# Reading a nanobody's interface with SsrA-binding protein

The starting design is a 125-residue nanobody modelled against SsrA-binding protein from the Parcubacteria group. Nothing here is measured: every structure and outcome is a prediction.

Target sequence: MKNDLPTIAENRRARFDYEVLETFDAGIELRGFEVKSAKTGHMQLAGGYVIVRGIELWLVNSHIPPYQPKNAPPDYKPDRNRRLLMHTEEIKRLAGLIKEKKSSLIPLRAYVKNNLIKIELGLARPRKKSDKREFIKKRSHEREMRETD

Starting design: QVQLVESGGGLVQAGGSLRLSCAASGSTSRLFSLGWYRQAPGKQRELVAAIHGGIFTEYADSVKGRFTISRGNAKNTVYLQMNSLSVEDTAVYYCAARLLRTSPSSGPPGVPDYWGQGTQVTVSS

The predicted pose of the binder on its target:
């Protein structure tokens, strides 16, 4: 079900840089003029991360350019912080997991469910340099095998 | 590399209808947007209609209510049903495709990555 939902943004670098331990889903609070830009595939998550502040989650360094510059306020910042929407009990559980596992929370992708934009979050730890080299070799080999079929 | 194969253009009388089709093939796993642009003589190429992410439709104001973009049963195929055509709709119509971006672009947003060769639509009075 979730994998069949349209993906509108991917943080592919994040899956290379991090080992994802567990995934979570959140809504995202957007301005009206941001929605069309995101749904048409202009949202970027690379370099993004999520912070927990009390009972709130905030996505930092997500980038949404205005779809048409004239429709955005003159002081609009495409990389403004954006509030993520998740039940309070789940936020509390996630905060505990972050501390227990000494992990970071990163955005992996954005997708649409029931006409609403959702963010898939990864509880993740950085990969070691040697693990990245093996990960790259495995993906390249699998791509070559598919291309020769 | 994505190849776009379009068909359905031609000559039609004002008030008539025409259906364009476009199929995308090749390396389509990251294909995000598929749709139509048009260019009339002496004018800039403009968006007519597109489907984004397989479900979000977008239309130029000048064609809303007259044109309908839809997905075909085959993956990566779109149709443009053009009804109530007028002389002002005469143009070369291009199928266009855009891949899902993974980093901020330095170019204008919404610029397609691939174009078809174009098909002429001529509306006679």
């Amino acid at each position: 079900m979730k994998n069949d939902l349209p993906t509108i943004a991917e943080n592919r670098r994040a899956r290379f840089d991090y080992e994802v331990l567990e995934t979570f889903d959140a809504g995202i609070e957007l301005r009206g003029f941001e929605v069309k830009s995101a749904k048409t595939g202009h949202m970027q998550l690379a370099g993004g991360y999520v912070i927990v502040r009390g009972i709130e989650l905030w996505l930092v360094n997500s980038h949404i350019p205005p779809y048409q510059p004239k429709n955005a306020p003159p002081d609009y910042k495409p990389d403004r912080n954006r509030r993520l929407l998740m039940h309070t009990e789940e936020i509390k559980r996630l905060a505990g997991l972050i501390k227990e596992k000494k992990s970071s929370l990163i955005p992996l992708r954005a997708y649409v469910k029931n006409n609403l934009i959702k963010i898939e979050l990864g509880l993740a730890r950085p990969r070691k340099k040697s693990d990245k080299r093996e990960f790259i070799k495995k993906r390249s080999h699998e791509r070559e095998m598919r291309e020769t079929d | 590399q994505v190849q776009l194969v379009e068909s359905g253009g031609g000559l039609v009388q004002a008030g008539g209808s025409l259906r364009l089709s476009c199929a995308a093939s090749g390396s389509t796993s990251r294909l995000f947007s598929l749709g139509w642009y048009r260019q009339a003589p002496g004018k800039q190429r403009e968006l007519v209609a597109a489907i984004h992410g397989g479900i979000f439709t977008e239309y130029a104001d000048s064609v809303k209510g007259r044109f309908t973009i839809s997905r075909g049963n085959a993956k990566n195929t779109v149709y443009l049903q053009m009804n109530s055509l007028s002389v002002e709709d005469t143009a070369v119509y291009y199928c266009a495709a855009r891949l899902l971006r993974t980093s901020p672009s330095s170019g204008p947003p919404g610029v397609p990555d691939y174009w078809g060769q174009g098909t002429q639509v001529t509306v006679s009075s």

Numbering runs sequentially along each chain, without an antibody scheme, and all changes are in the binder.

All three binding loops reach the target. In CDR1, Phe32 rests against target Ile8, Thr40 and Gly41, while Arg30 forms a salt bridge with target Glu10, close to the like charge of target Arg12. In CDR2, His52, Ile55, Phe56 and Glu58 cover the target's helical Lys36, Lys39 and Thr40, along with its Pro6, Tyr67 and Val112. CDR3 lies against target Thr7, Ile8, Glu10 and Arg12 and hydrogen-bonds to target Thr40, His42 and Gln44. This design is the first baseline.

## Step 1: L100F and S103D

Should L100F and S103D be adopted, the target is predicted to be held more weakly. Binder Leu100 fits against target Thr7, Ile8 and Glu10, where a rigid ring may be too bulky. Binder Ser103 bonds to target Gln44 through its backbone, which aspartate could also do. The variant cannot be placed reliably, so crowding remains a guess.

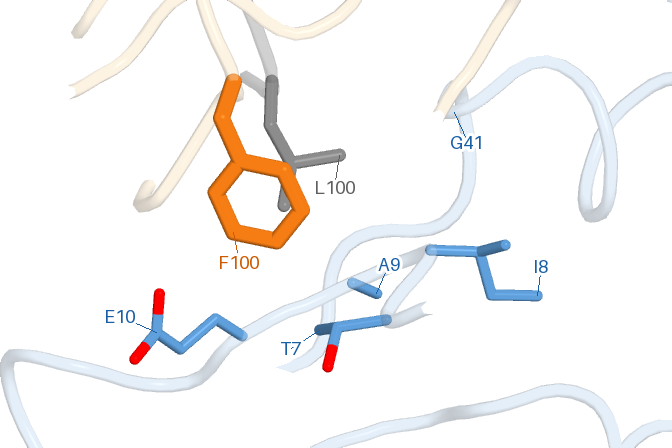
L100F beside target Ile8, Glu10 and Gly41, with the old side chain gray, the new one orange and target residues blue. Each close-up shows one of several predicted models, with close polar atoms joined by dashes; the discussion ignores those that don't recur across predictions.

## Step 2: F32T and E58Y

The likely effect of F32T with E58Y is that binding gets much weaker. Threonine probably cannot cover target Ile8, Thr40 and Gly41 as the phenyl ring does. Tyrosine replaces an acid that hydrogen-bonds to target Tyr67 and lies beside positive target Lys36. No dependable pose emerges, and either loss could matter.

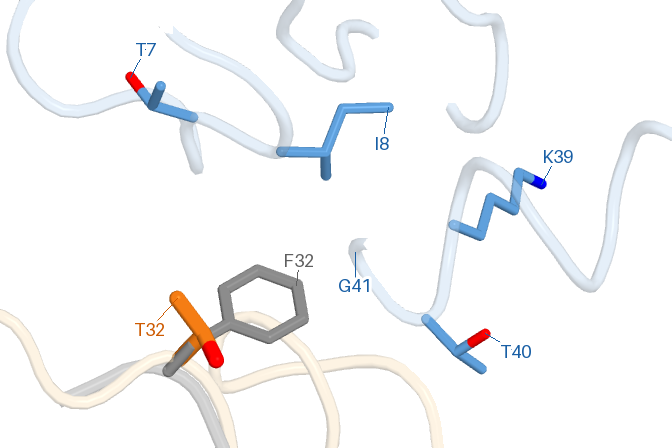
F32T, overlaid on the baseline pose, near target Ile8, Thr40 and Gly41.

## Step 3: F56W and T102W

Taken as a pair, F56W and T102W appear to disfavor binding in the model. Binder Phe56 touches target Lys39 and Val112, and binder Thr102 touches target Arg12. Tryptophan may be too large at either site, though the new arrangement is uncertain.

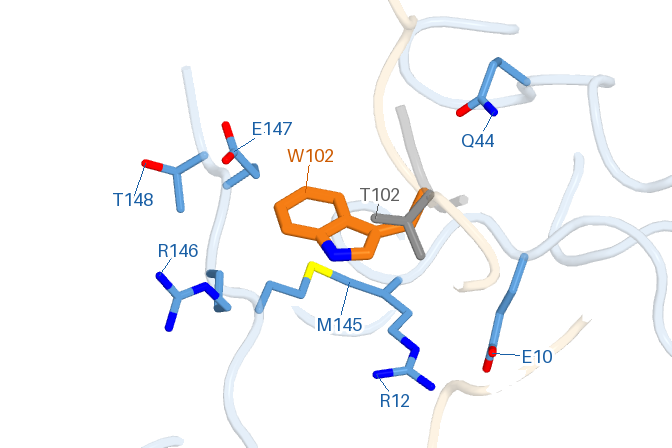
T102W with target Glu10, Arg12, Gln44 and Met145 through Thr148.

## Step 4: R30K and R98I

The variant with R30K and R98I is predicted to bind far less avidly than the baseline. Lysine keeps the charge that pairs with target Glu10 but has less reach. Isoleucine's side chain cannot reproduce binder Arg98's hydrogen bond to the target Thr40 backbone. Both are plausible costs, with no trustworthy pose to check them against.

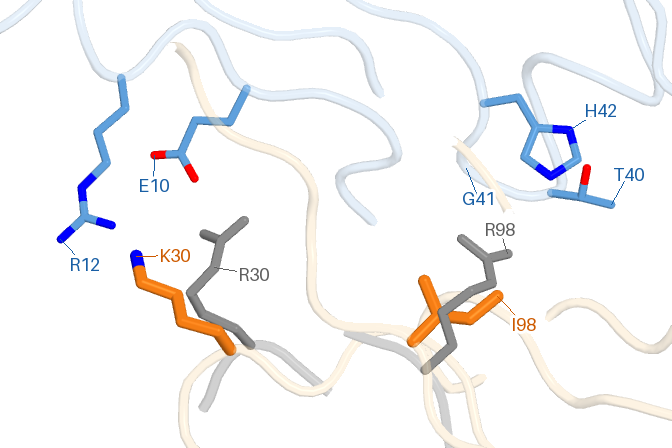
R30K and R98I with target Glu10, Arg12, Thr40 and His42.

## Step 5: I55Y and F56Y

Swap in I55Y and F56Y and the nanobody ends up a stronger predicted binder. Binder Tyr55 keeps the contact with target Pro6 and takes over target Val112 from its neighbor. Binder Tyr56 stays on target Lys39 and adds target Lys36 and Thr40.

Tyrosine plausibly suits this patch because its ring can lie along proline or a lysine's hydrocarbon stem while its hydroxyl tolerates polar surroundings. Both changes enter the baseline, with the credit shared.

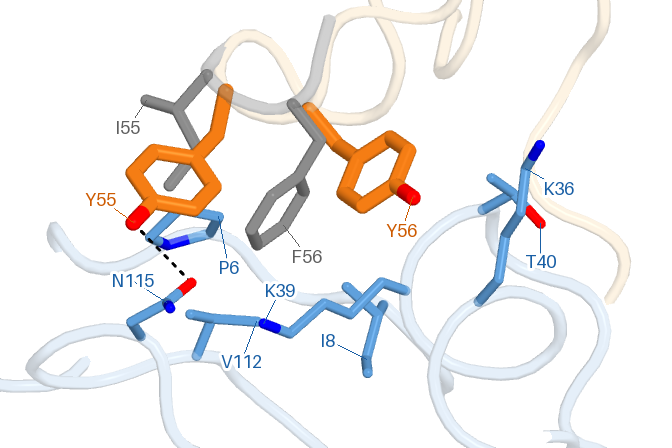
I55Y and F56Y among target Pro6, Lys36, Lys39, Thr40 and Val112.

## Step 6: R30G and Y56R

Assuming the binder acquires R30G and Y56R, the complex is expected to be much less stable. Glycine removes a positive charge near target Arg12, but may also loosen CDR1. Arginine trades ring packing for a positive charge beside target Lys36 and Lys39. Repulsion is a reasonable inference, although the model settles on no clear placement.

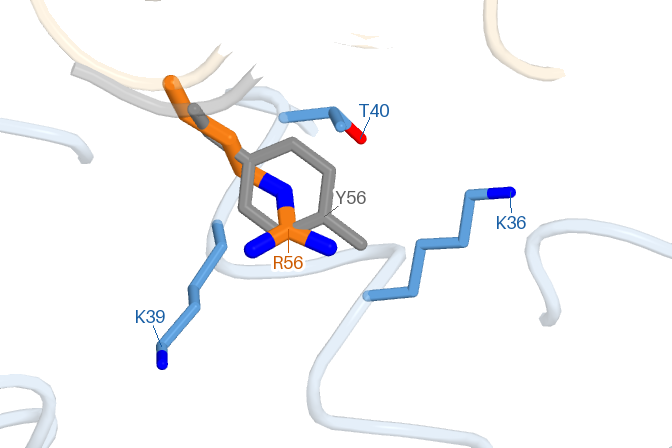
Y56R beside target Lys36, Lys39 and Thr40.

## Step 7: S103R and V111T

Should S103R and V111T be adopted, the target is expected to be held about equally tightly. Binder Arg103 keeps serine's backbone hydrogen bond to target Gln44, and binder position 111 makes no lasting contact either way. Binder Leu100 gains a contact with target Gly41 without evident benefit. Neither change is kept.

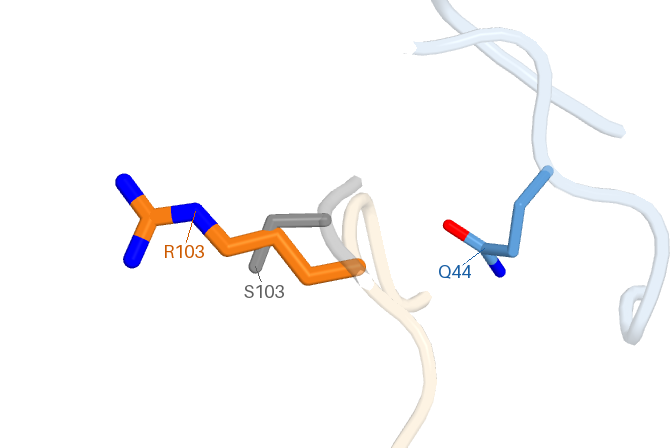
S103R beside target Gln44.

## Step 8: F32H and T102Y

The predicted effect of F32H with T102Y is that binding gets far weaker. Histidine offers a smaller, more polar ring to the patch around target Ile8, while tyrosine adds bulk beside target Arg12. The geometry is unresolved. With steps 2 and 3, this suggests that binder positions 32 and 102 may be sensitive, though neither is tested alone.

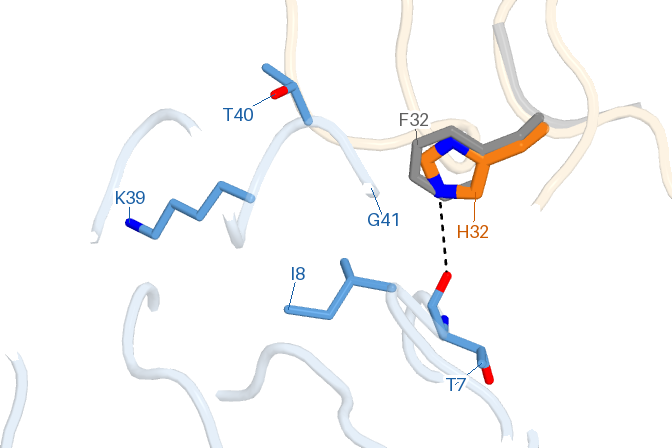
F32H near target Ile8, Thr40 and Gly41.

## Step 9: L100H and R101H

Taken together, L100H and R101H appear to disfavor modelled binding strongly. Binder Leu100 sits against target Ile8 and Glu10, whereas binder Arg101 only grazes target Gln44. A polar ring may match Ile8 poorly, but without a credible pose, an effect of position 101 on loop shape is also possible.

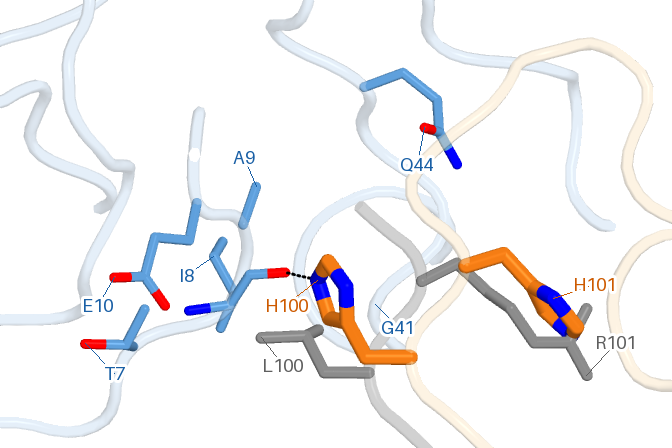
L100H and R101H with target Ile8, Glu10, Gly41 and Gln44.

## Step 10: Y55F and Y56D

The variant with Y55F and Y56D is expected to bind much less avidly than the baseline. Phenylalanine keeps a ring for target Pro6 and Val112 but drops the hydroxyl. Aspartate might seem a good partner for target Lys36 and Lys39, yet it gives up the broad surface that lies against them. Packing may matter more than charge here, though the variant's position is unclear.

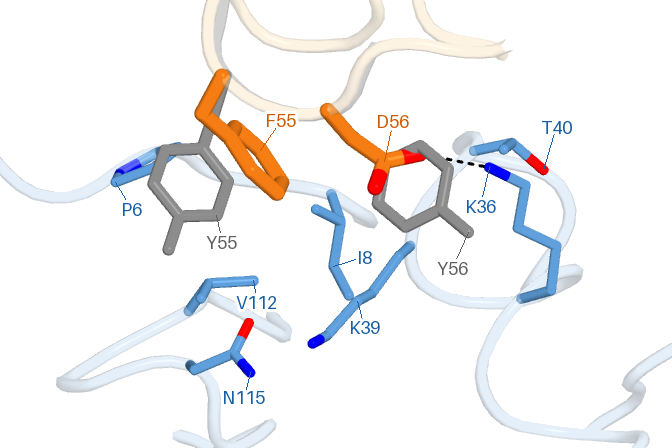
Y55F and Y56D among target Pro6, Lys36, Lys39 and Val112.

## Step 11: Y55R and Y56F

Swap in Y55R and Y56F and predicted binding ends up far weaker. Binder Arg55 still touches target Pro6 and gains a hydrogen bond to the target Asp4 backbone, but leaves target Val112. Binder Phe56 holds target Lys39 while losing Lys36 and Thr40. The new bond apparently cannot repay the lost packing.

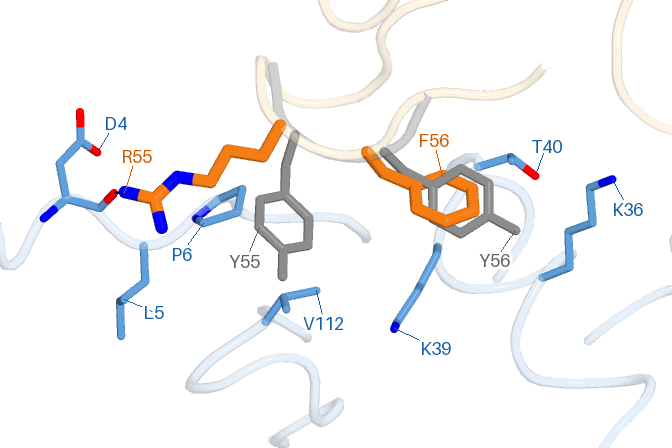
Y55R and Y56F with target Asp4, Pro6, Lys36, Lys39, Thr40 and Val112.

## Step 12: H52L and R101H

Assuming the binder acquires H52L and R101H, the modelled complex becomes much less stable. Leucine may fit target Thr40 less well than the flat ring of binder His52, but no reliable structure shows this. R101H also appears in step 9, so its marginal contact with target Gln44 is no proof that the position is free to change.

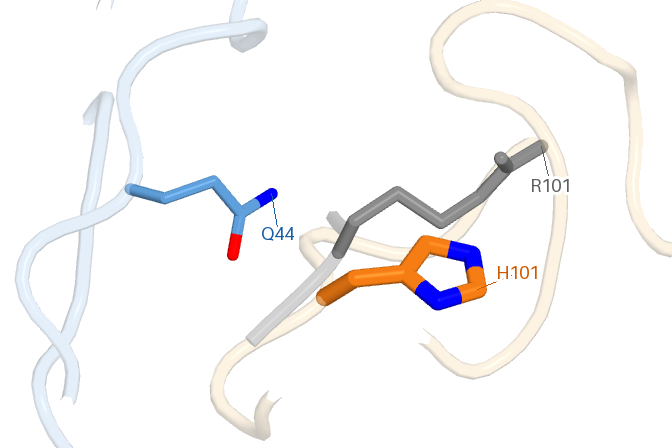
R101H beside target Gln44.

## Step 13: R98E and L100F

Should R98E and L100F be adopted, the predicted hold on the target is far weaker. Glutamate reverses binder Arg98's charge and cannot donate its hydrogen bond to the target Thr40 backbone. Phenylalanine again brings bulk beside target Ile8 and Glu10, as in step 1. The pose is doubtful, and both may contribute.

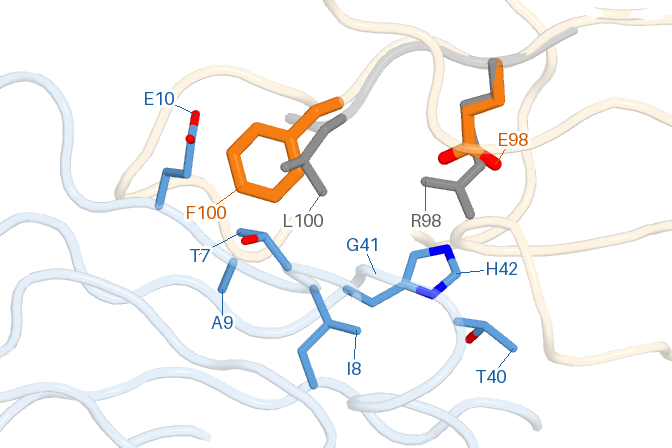
R98E and L100F, overlaid on the baseline pose, near target Ile8, Glu10, Thr40 and His42.

## Step 14: S103R and G107R

The expected effect of S103R with G107R is that binding gets stronger. Binder Arg103 keeps the backbone bond to target Gln44, and binder position 107 has no persistent partner before or after. Elsewhere, binder Tyr55 gains target Ile8, and binder Leu100 exchanges target Glu10 for Gly41.

Direct contacts of the arginines do not explain the gain. Replacing a flexible glycine might settle CDR3, which would fit the neutral result when S103R comes with V111T instead. Both changes join the baseline.

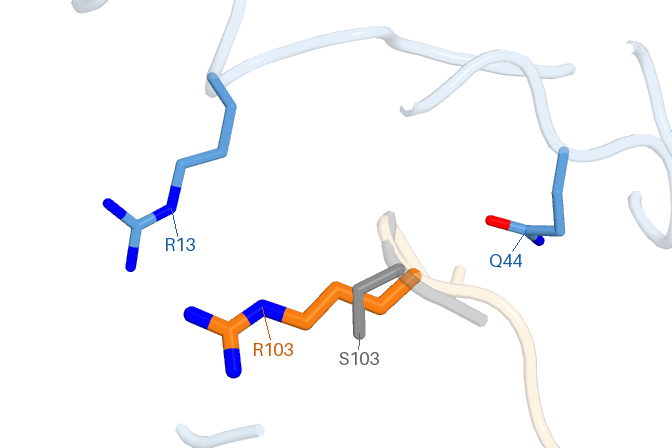
S103R with target Arg13 and Gln44.

## Step 15: Y55I and P104G

Taken jointly, Y55I and P104G appear to disfavor predicted binding sharply. Binder Ile55 retains target Pro6 and Val112 but lacks tyrosine's contacts with target Ile8 and Lys39, including a hydrogen bond to the Lys39 backbone. Binder Gly104 merely brushes target Gln44, where proline rests against it. Other CDR3 contacts with target Gly41, His42 and Gln44 also disappear, consistent with a looser loop.

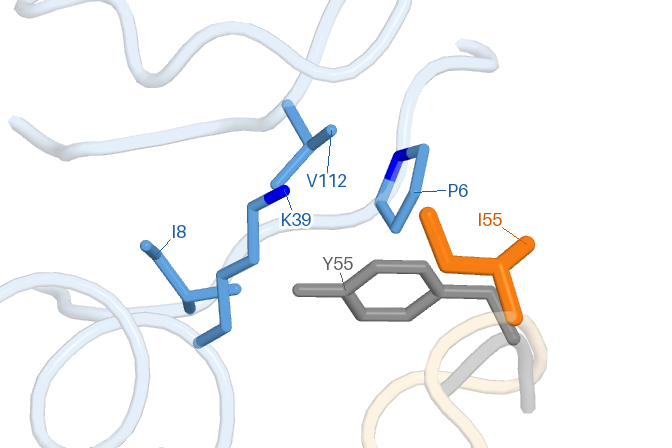
Y55I among target Pro6, Ile8, Lys39 and Val112.

## Step 16: R30K and R98N

The variant with R30K and R98N is computed to bind far less avidly than the baseline. Binder Lys30 loses the salt bridge to target Glu10 yet stays near positive target Arg12. Binder Asn98, probably too short, loses arginine's hydrogen bonds to target Thr40 and His42. Farther off, binder Glu58 stops packing against target Tyr67, and binder Gly110 loses its backbone bond to target His42. The baseline stands.

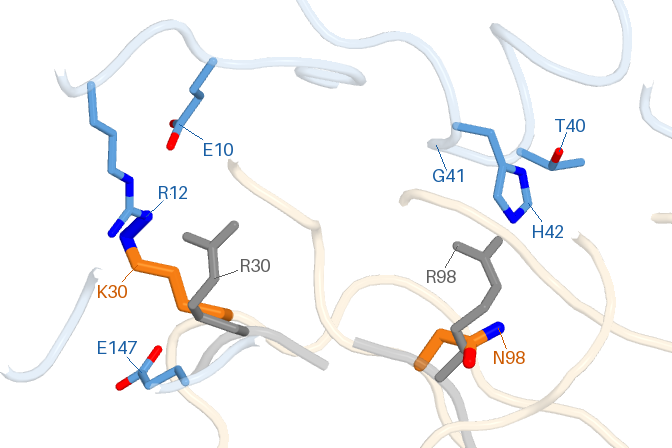
R30K and R98N with target Glu10, Arg12, Thr40 and His42.

## The resulting design

The best design comes from step 14 and carries I55Y, F56Y, S103R and G107R. It is predicted to bind far better than the start, with moderate confidence in its interface.

Final sequence: QVQLVESGGGLVQAGGSLRLSCAASGSTSRLFSLGWYRQAPGKQRELVAAIHGGYYTEYADSVKGRFTISRGNAKNTVYLQMNSLSVEDTAVYYCAARLLRTRPSSRPPGVPDYWGQGTQVTVSS

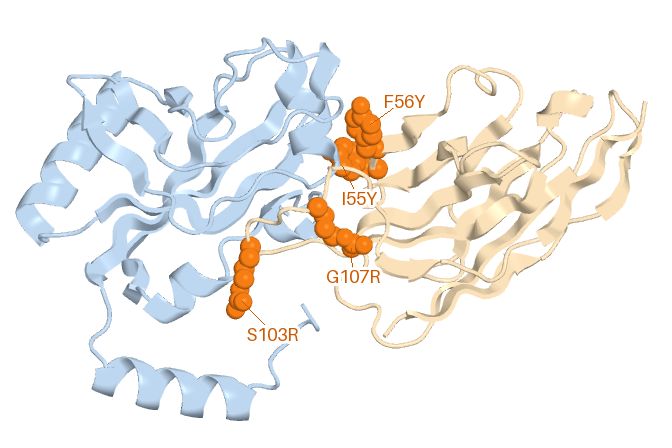
The final complex, with the target pale blue, the binder pale orange and side chains that differ from the start as orange spheres.

## What this target wants

The predictions favor tyrosines at binder positions 55 and 56, spread across target Pro6, Ile8, Val112 and the lysine-bearing helix. They favor keeping the binder's nonpolar Phe32 and Leu100 against target Ile8 and Gly41, and its His52 against target Thr40. Polar anchors surround this packing: binder Arg30 to target Glu10, binder Glu58 to target Lys36 and Tyr67, and binder Arg98 to target Thr40 and His42.

CDR3 also grips target His42 and Gln44 through its backbone and prolines, so its shape probably matters. The favored loop keeps Arg101, a small Thr102 and Pro104, and carries arginine at 103 and 107.

Because every change comes paired, warnings about single positions are inferences. The predictions argue against charged residues at binder 55 or 56, smaller or more polar residues at 32, rings at 100 through 102, glycine at 104, and shorter replacements for Arg30 or Arg98.